The target is an ArnR1-like winged helix-turn-helix domain-containing protein from Nitrososphaerota.

Target sequence, possibly a single domain: MDLIEESTKILSAALEGASRARIAALQQHLKHNEIEWLLKMLVDRKLLEMDSTSSSAYYWTTVNGVKLLEIRFNMERMLQAQKSLV

Starting nanobody, numbered sequentially rather than by an antibody scheme: QVQLVESGGGSVQPGESLRLSCQASGRSFSRISMAWYRQAPGKQRELVARITTRGFTLYGDSAWGRFTISRDNTRNTVYLQMTSLNVEDTAVYYCNGERKDRANDGASTEYWGRGTQVTVSS

Structure prediction before any mutation:
């Protein structure tokens, strides 16, 4: 499992909120327990927050998660910019 | 049905400031994630800044430390305050909106403005 890639997909999807079902659909290649572990890890690290008012898990990217996305997005853009100059 | 109209573009000298505005028409502006993109001649369109419906901001490295995105939900407007402008900031700046449809499990509708020209030259 590519931890950074999978985390980035979840954080991007949850910027405006995402259900667990939506997150699982993005992670079709991961087993159920791997998805649970990834969600718990992101919540424990305060990159993602879970909506505690619902019995169905709903997730929101925190300000810290947004900062991580910002770093990842800018790194990818810099690599692509070098390629496009060719 | 959201329409976005940018304003505030123009010609300035290096080191000067500009404030771009994007007026949204339609309902539910507070539920729309707003962004500014730019495209310089011969370059790919790039994200300048985004502001989420919760008010969280994200900046591309070209804007870092110099530009500030903000929104006013009572006026259906998003702003880009640009300072310390340089020649490399010359581009067409586009307003973007994205609304996520919770009923369709995260499907989204995207809206684009026509763009406003910013020219920085000495």
């Amino acid at each position: 499992m590519d931890l950074i890639e999978e985390s980035t997909k979840i954080l991007s999807a949850a910027l405006e909120g995402a259900s667990r079902a939506r997150i699982a659909a993005l992670q079709q290649h991961l087993k159920h327990n791997e998805i649970e572990w990834l969600l718990k890890m992101l919540v424990d690290r305060k990159l993602l927050e879970m909506d505690s008012t619902s019995s169905s898990a709903y997730y929101w990217t925190t300000v810290n998660g947004v900062k991580l996305l910002e770093i990842r997005f800018n790194m990818e853009r810099m690599l692509q910019a070098q390629k496009s100059l060719v | 049905q959201v329409q976005l109209v940018e304003s505030g573009g123009g010609s300035v000298q290096p080191g000067e400031s500009l404030r771009l505005s994007c007026q949204a028409s339609g309902r539910s502006f507070s539920r729309i994630s707003m962004a500014w993109y730019r495209q310089a001649p011969g370059k790919q369109r790039e994200l300048v800044a985004r502001i989420t419906t919760r008010g969280f901001t994200l900046y591309g490295d070209s804007a870092w430390g110099r530009f500030t995105i903000s929104r006013d939900n009572t006026r259906n407007t998003v702003y880009l305050q640009m300072t310390s402008l340089n020649v490399e900031d010359t581009a067409v700046y586009y307003c973007n909106g994205e609304r996520k449809d919770r009923a369709n499990d995260g499907a989204s509708t995207e809206y684009w403005g026509r763009g406003t020209q910013v020219t920085v030259s000495s």

All structures and changes in binding described here come from computation, not measurement.

The first candidate is R102K/D105N, both in the nanobody's CDR3, and the modelled interface deteriorates. R102 has no steady contact to lose, whereas D105 hydrogen-bonds to target S19 and lies against target R22. Removing a negative charge beside an arginine could be the cost, but the variant cannot be placed reliably and the two edits are not separated.

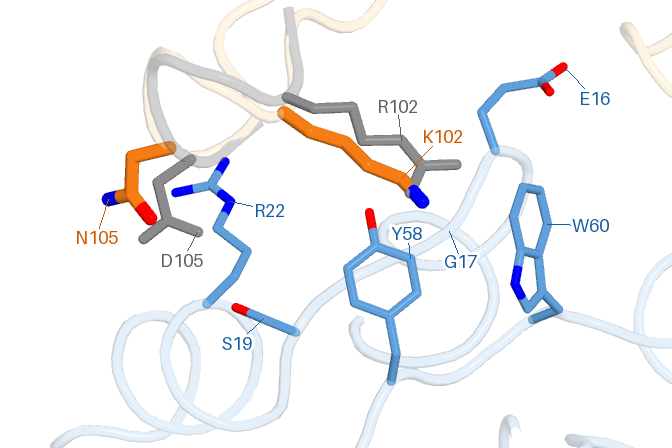
D105N and R102K laid onto the earlier pose near target S19 and R22, with old side chains in gray, new ones in orange and target residues in blue. Here and below, any dashes link polar atoms that lie close in one sampled model; a bond that most other predictions lack is treated as absent in the text.

With T52F, in CDR2, the modelled interface also deteriorates. The threonine only grazes L15 and E16 in a target loop. A phenyl ring could reach further, but in this background the prediction settles on no dependable arrangement, so the contacts cannot explain the loss.

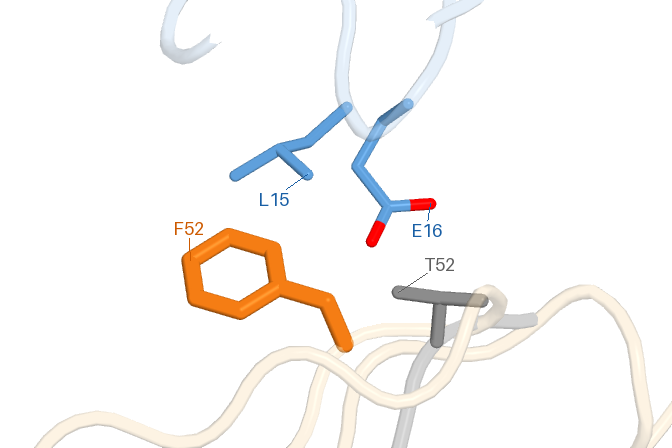
T52F beside target L15 and E16.

T57P leaves the modelled interface about the same. This CDR2 residue is peripheral, brushing target V66 as threonine and both V66 and E70 as proline. The pose shifts, giving binder T52 and W64 new contacts, while binder E46 loses its salt bridge to target R77 and binder Y59 its backbone hydrogen bonds to target E70 and N74. Gains and losses seem to cancel, and the starting design remains the running best.

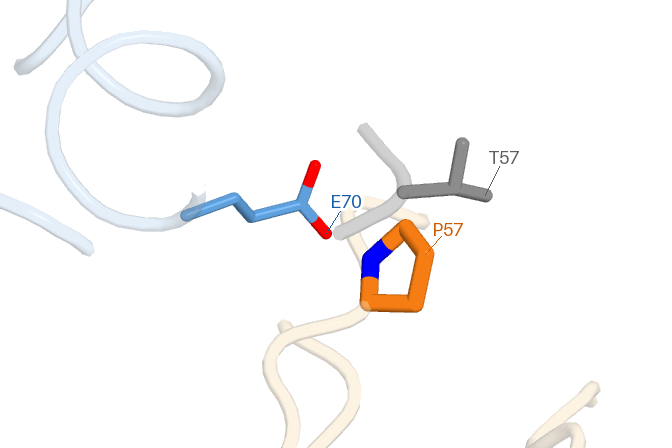
T57P near target E70.

Under T53V/E98W/R102P, the modelled interface deteriorates sharply, with no trustworthy pose. The two CDR3 positions have no steady contacts, but T53 in CDR2 hydrogen-bonds to target E16 through both backbone and side chain. Valine keeps the shape and drops the hydroxyl, a plausible cause, although a tryptophan and a proline could also disturb CDR3.

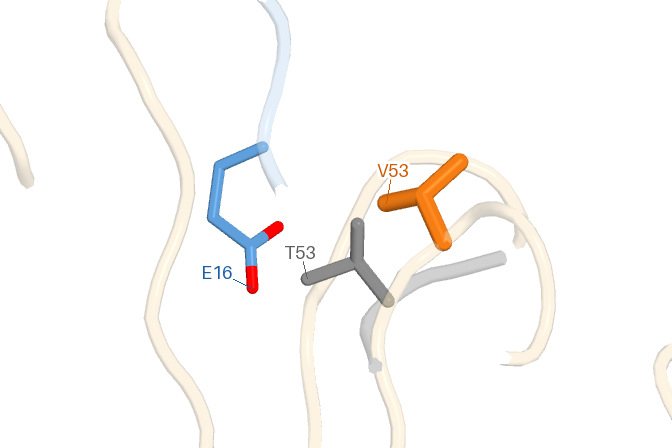
T53V beside target E16.

Next comes T57P/L58F/G106Y, and the modelled interface improves. Binder L58 rests on V66, L69 and E70 of a target helix; in the shifted pose, F58 reaches target L15 and F73 instead, both good partners for an aromatic ring. In CDR3, Y106 lies against target R22, where glycine made no steady contact. P57 stays marginal, and binder E46 again loses its salt bridge. Since proline alone made no difference, the larger side chains probably contribute, though their shares are unknown. All three edits enter the running best.

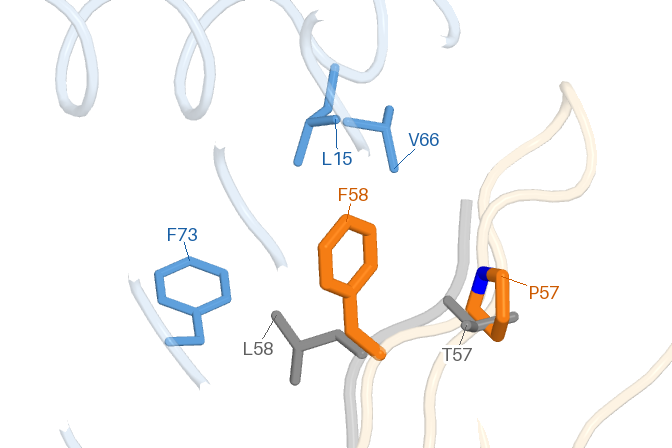
L58F and T57P, with the old binder laid onto the new pose, near target L15, V66 and F73.

The modelled interface improves again with F56I. Isoleucine covers the same target residues as phenylalanine, V63 and V66, so the visible differences lie elsewhere. Binder F58 trades target L15 for L69, framework L47 meets target F73, and framework E46 regains its salt bridge to target R77, while binder T52 and Y59 each give up a contact. A compact side chain on the two valines may let the nanobody seat better along the helix. I56 is carried forward.

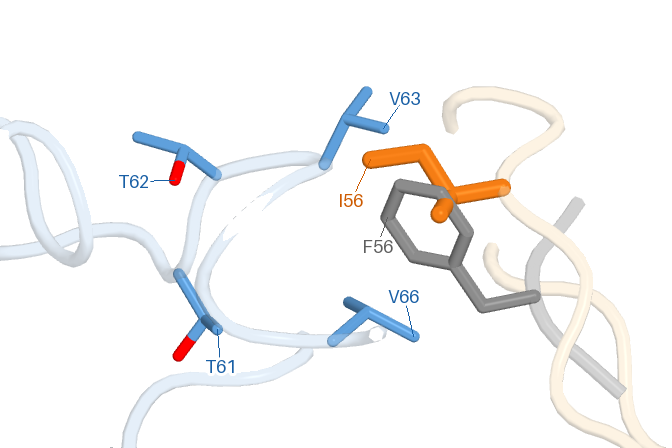
F56I against target V63 and V66.

K100H/D105L, in CDR3, makes no real difference to the modelled interface. Binder K100 donates a hydrogen bond to the backbone of target G17, whereas histidine leans on target E16. Leucine gives up D105's hydrogen bonds to target S19 and Y58 and scarcely reaches target R22. Those bonds appear dispensable, at least alongside H100, which cautions against blaming the first candidate's result on the aspartate alone. Neither edit is kept.

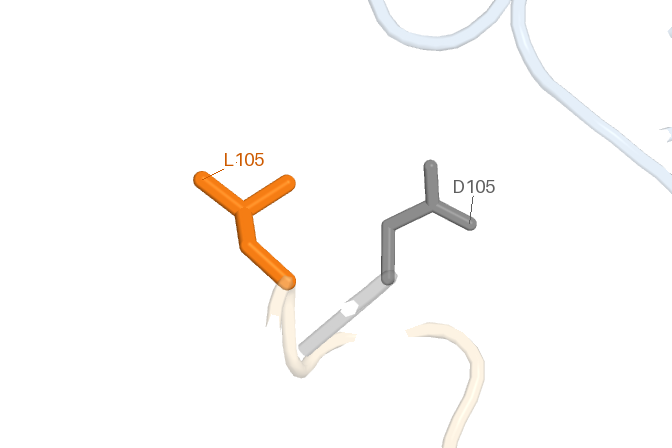
D105L, with the old binder laid onto the new pose and no target residue near enough to be drawn.

I56F/N104D/Y106G undoes two adopted edits and adds a third, and the modelled interface deteriorates. Binder G106 no longer reaches target R22, and position 104 has no steady contact in either form. F56 still covers target V63 and V66, but the pose slips back, losing the contacts that binder E46, L47 and F58 had gained. This mirrors F56I and suggests that position 56 influences the seating, though it is not isolated here.

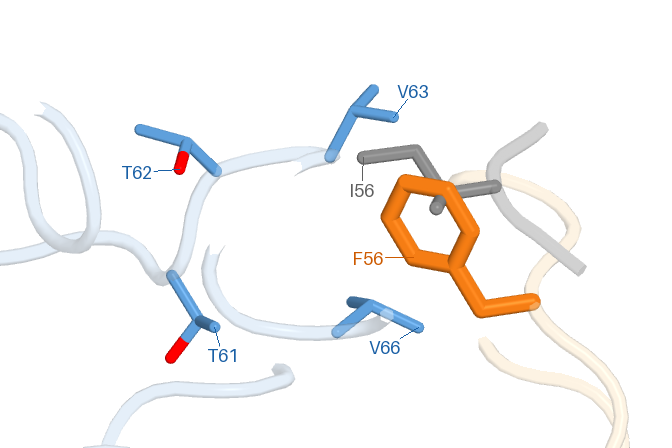
I56F against target V63 and V66.

For I56W/D105Q/Y106L, the modelled interface deteriorates badly. Binder Q105 is well engaged, touching target A18 and R22 and hydrogen-bonding to target S19 and Y58, but L106 only skims R22. W56 stays on the two target valines while the pose shifts much as it does with phenylalanine, again costing binder E46 and L47 their contacts. An aromatic ring at 56 may be too bulky for the better seating.

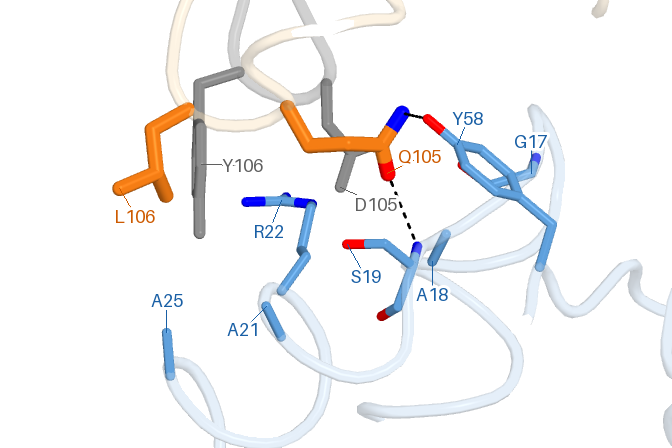
D105Q and Y106L near target A18, S19, R22 and Y58.

S33G/T52R/Y59F likewise makes the modelled interface deteriorate steeply, and the nanobody has no reliable placement. Glycine removes the CDR1 side chain touching target E16. Arginine at 52 might pair with that glutamate, but it also brings a long, charged group beside target L15. Binder Y59 bonds to target E70 and N74 through its backbone, which phenylalanine could also do. The first two edits are thus the likelier suspects.

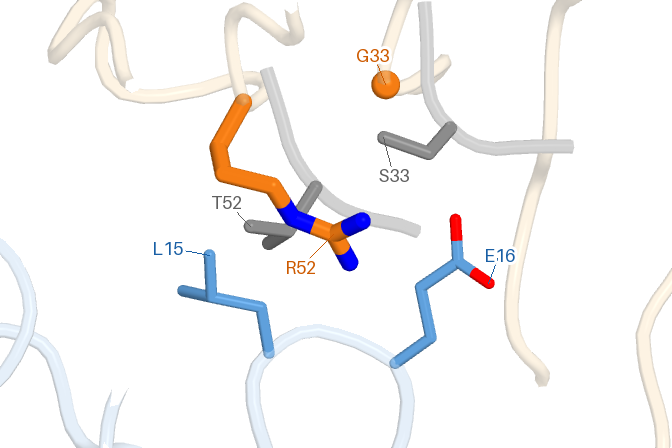
T52R and S33G near target L15 and E16.

With T52F/Y59L, the modelled interface improves. Where threonine hardly reached the target, F52 sits against L15, E16 and V66, bridging the target's loop and helix. Binder L59 keeps both backbone hydrogen bonds, and framework W64 gains a hydrogen bond to target E70 and a contact with N74. T52F alone was unfavorable in the starting design, so its fit apparently depends on Y59L, the edits adopted earlier, or both. The pair joins the running best.

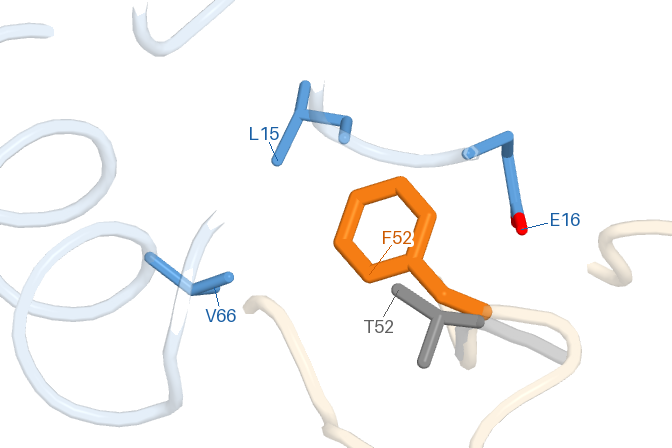
T52F among target L15, E16 and V66.

Y106D leaves the modelled interface essentially unchanged. Aspartate might be expected to pair with target R22, yet it makes only glancing contact where tyrosine lay against the arginine. Neighboring binder D105 also loses its contacts with target S19 and R22. This edge of the interface again seems forgiving, and the running best retains Y106.

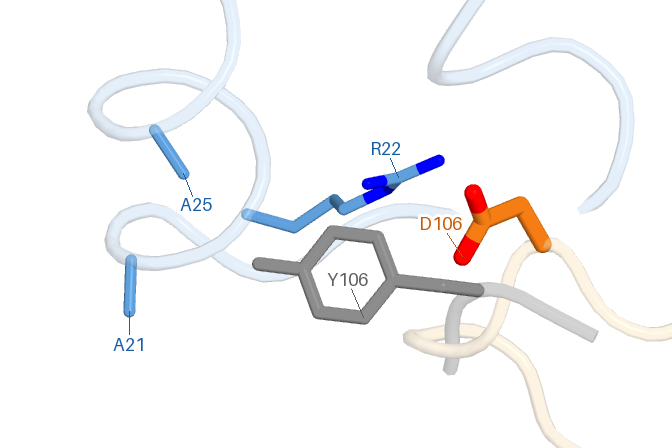
Y106D near target A21, R22 and A25.

Shortening a side chain with F52L makes the modelled interface deteriorate. Leucine still touches target L15 and E16 but falls short of V66, and a new hydrogen bond from binder S33 to target E16 does not compensate. This single edit suggests that, in the present background, the ring's reach across to the helix is valuable.

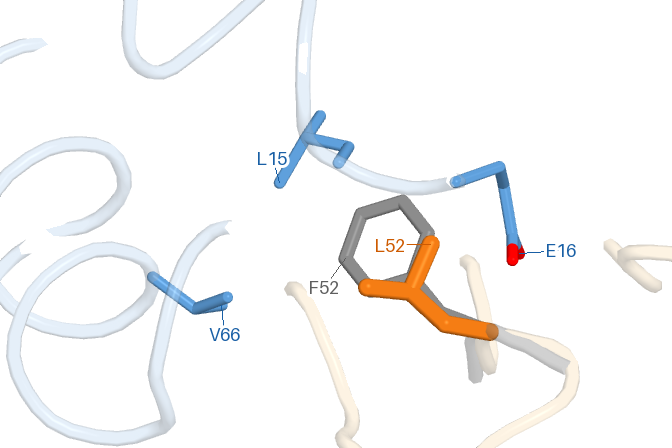
F52L among target L15, E16 and V66.

On R54Y, the modelled interface deteriorates severely. Binder R54, in CDR2, forms a salt bridge with target E49 and lies against target W60, both on strands. Arginine suits this pair, offering a positive charge to the acid and a flat group to the indole. Tyrosine could stack but cannot supply the charge, which may be why no convincing pose emerges.

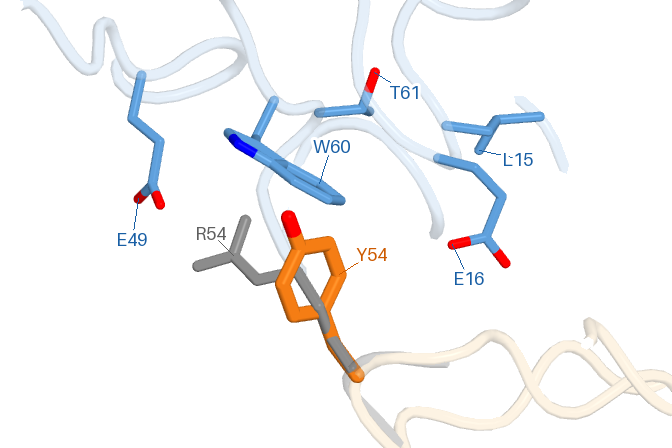
R54Y laid onto the earlier pose near target E49 and W60.

S33Y/R54F/F58I brings another large deterioration of the modelled interface, leaving the pose uncertain. Losing the arginine could be enough, given R54Y. In addition, isoleucine replaces the binder ring that spans target V66, L69, E70 and F73, and tyrosine adds bulk where serine just brushes target E16. Their separate costs cannot be read here.

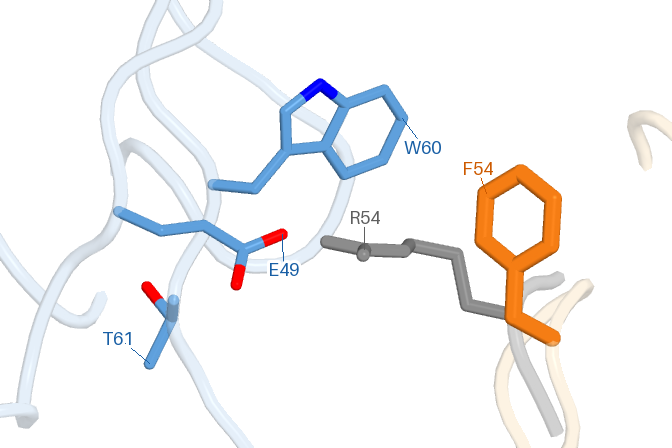
R54F laid onto the earlier pose near target E49, W60 and T61.

The modelled interface deteriorates heavily with S33D/F52L/T53H, for which no secure pose is found. All three binder positions border target E16. Aspartate puts a like charge near it, histidine replaces the small hydroxyl side chain bonded to it, and F52L is already unfavorable alone. Repulsion and crowding are both plausible.

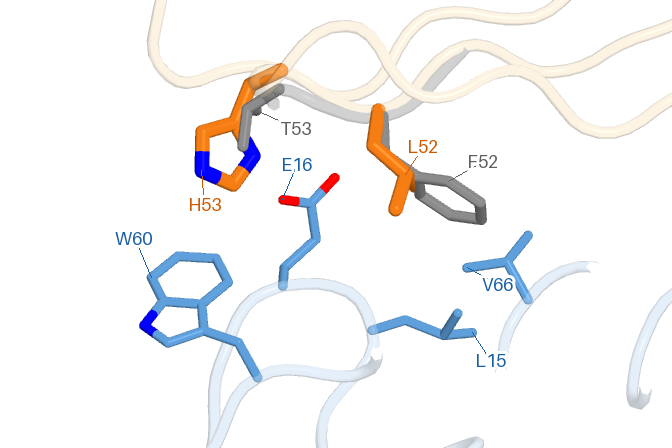
F52L and T53H laid onto the earlier pose near target L15, E16 and V66.

With T53K/R54F/D105E, too, the modelled interface deteriorates greatly, and the placement is unreliable. Lysine complements target E16 in charge but is unlikely to reproduce threonine's short-range hydrogen bond. Phenylalanine again removes the partner of target E49, and glutamate lengthens the side chain beside target S19 and R22. Given the tolerance seen at 105, the CDR2 edits probably matter more.

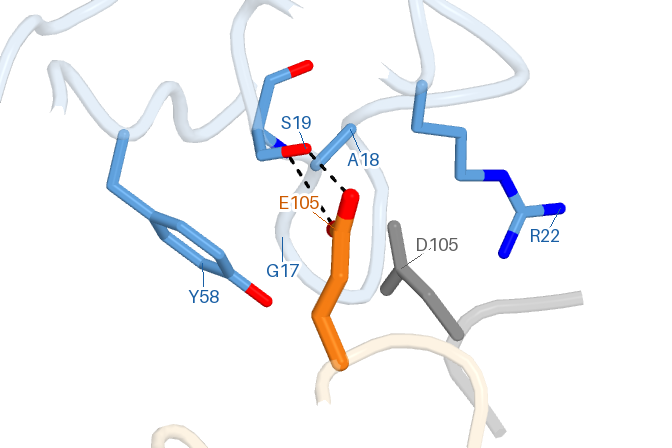
D105E near target S19, R22 and Y58.

F52Y/T53N/R54M changes three consecutive CDR2 residues, and the modelled interface deteriorates drastically. Tyrosine adds a hydroxyl near hydrophobic target L15 and V66, asparagine alters the hydrogen-bonding geometry at target E16, and methionine offers length without a charge for target E49. With no credible pose, blame cannot be divided, but the result fits the other replacements of R54.

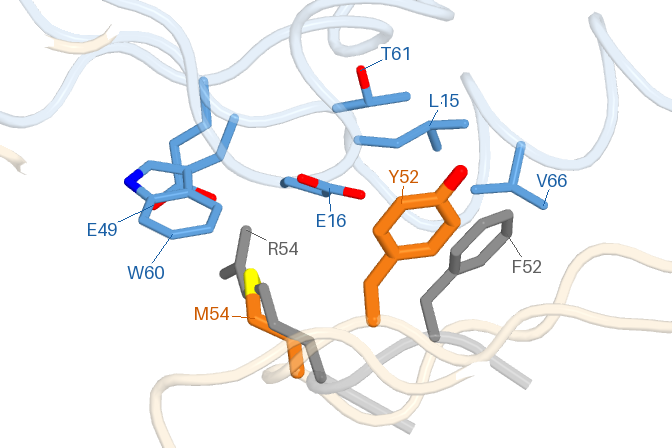
F52Y and R54M near target L15, E16, E49, W60 and V66.

After I56L/L59I/Y106A, the modelled interface deteriorates. Binder L56 still covers the target valines and I59 keeps its backbone bonds, while A106 hardly reaches target R22. Binder D61 gains a contact with target R77, but binder L47 loses target F73, F52 loses target V66, and W64 loses its hydrogen bond to target E70. Even swaps between isomers may therefore disturb neighboring contacts, although the alanine could share the cost.

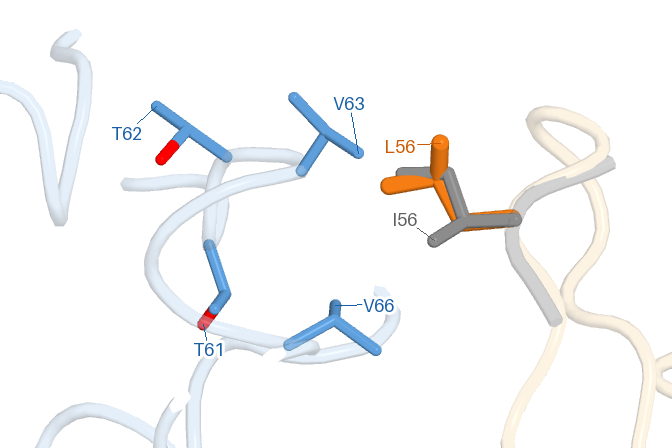
I56L against target V63 and V66.

The best design overall carries T52F/F56I/T57P/L58F/Y59L/G106Y. It is predicted to be far better than the start, with moderate confidence in the modelled interface.

Final sequence: QVQLVESGGGSVQPGESLRLSCQASGRSFSRISMAWYRQAPGKQRELVARIFTRGIPFLGDSAWGRFTISRDNTRNTVYLQMTSLNVEDTAVYYCNGERKDRANDYASTEYWGRGTQVTVSS

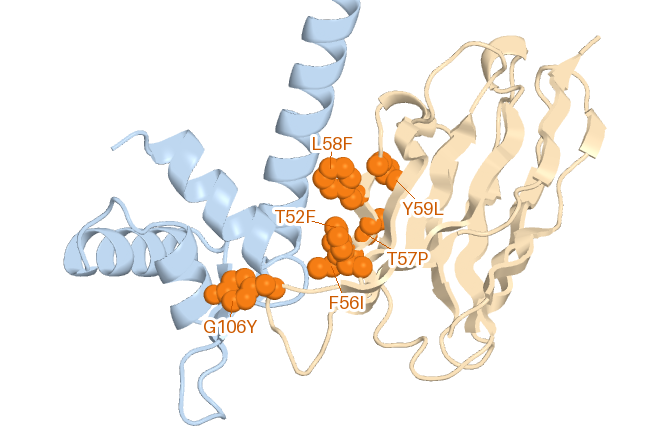
The whole final complex, with the target in pale blue, the binder in pale orange and side chains that differ from the start as orange spheres.

The predictions favor a binder that holds this target mainly through CDR2. They favor arginine at 54 for target E49 and W60, and threonine at 53 for target E16, though T53 was only ever replaced alongside other edits. The hydrophobic surface suits a compact isoleucine at 56 on target V63 and V66, phenylalanine at 58 along the helix and, with these and L59 in place, phenylalanine at 52 between target L15 and V66. Position 59 bonds through its backbone, while framework E46 and D61 supply acids for target R77, and framework L47 and W64 extend the contact along the helix. CDR3 positions 105 and 106, near target R22, appear more tolerant. The changes to avoid, by these predictions, are removing the charge at 54, returning to an aromatic at 56, shortening F52, and probably crowding or repelling target E16.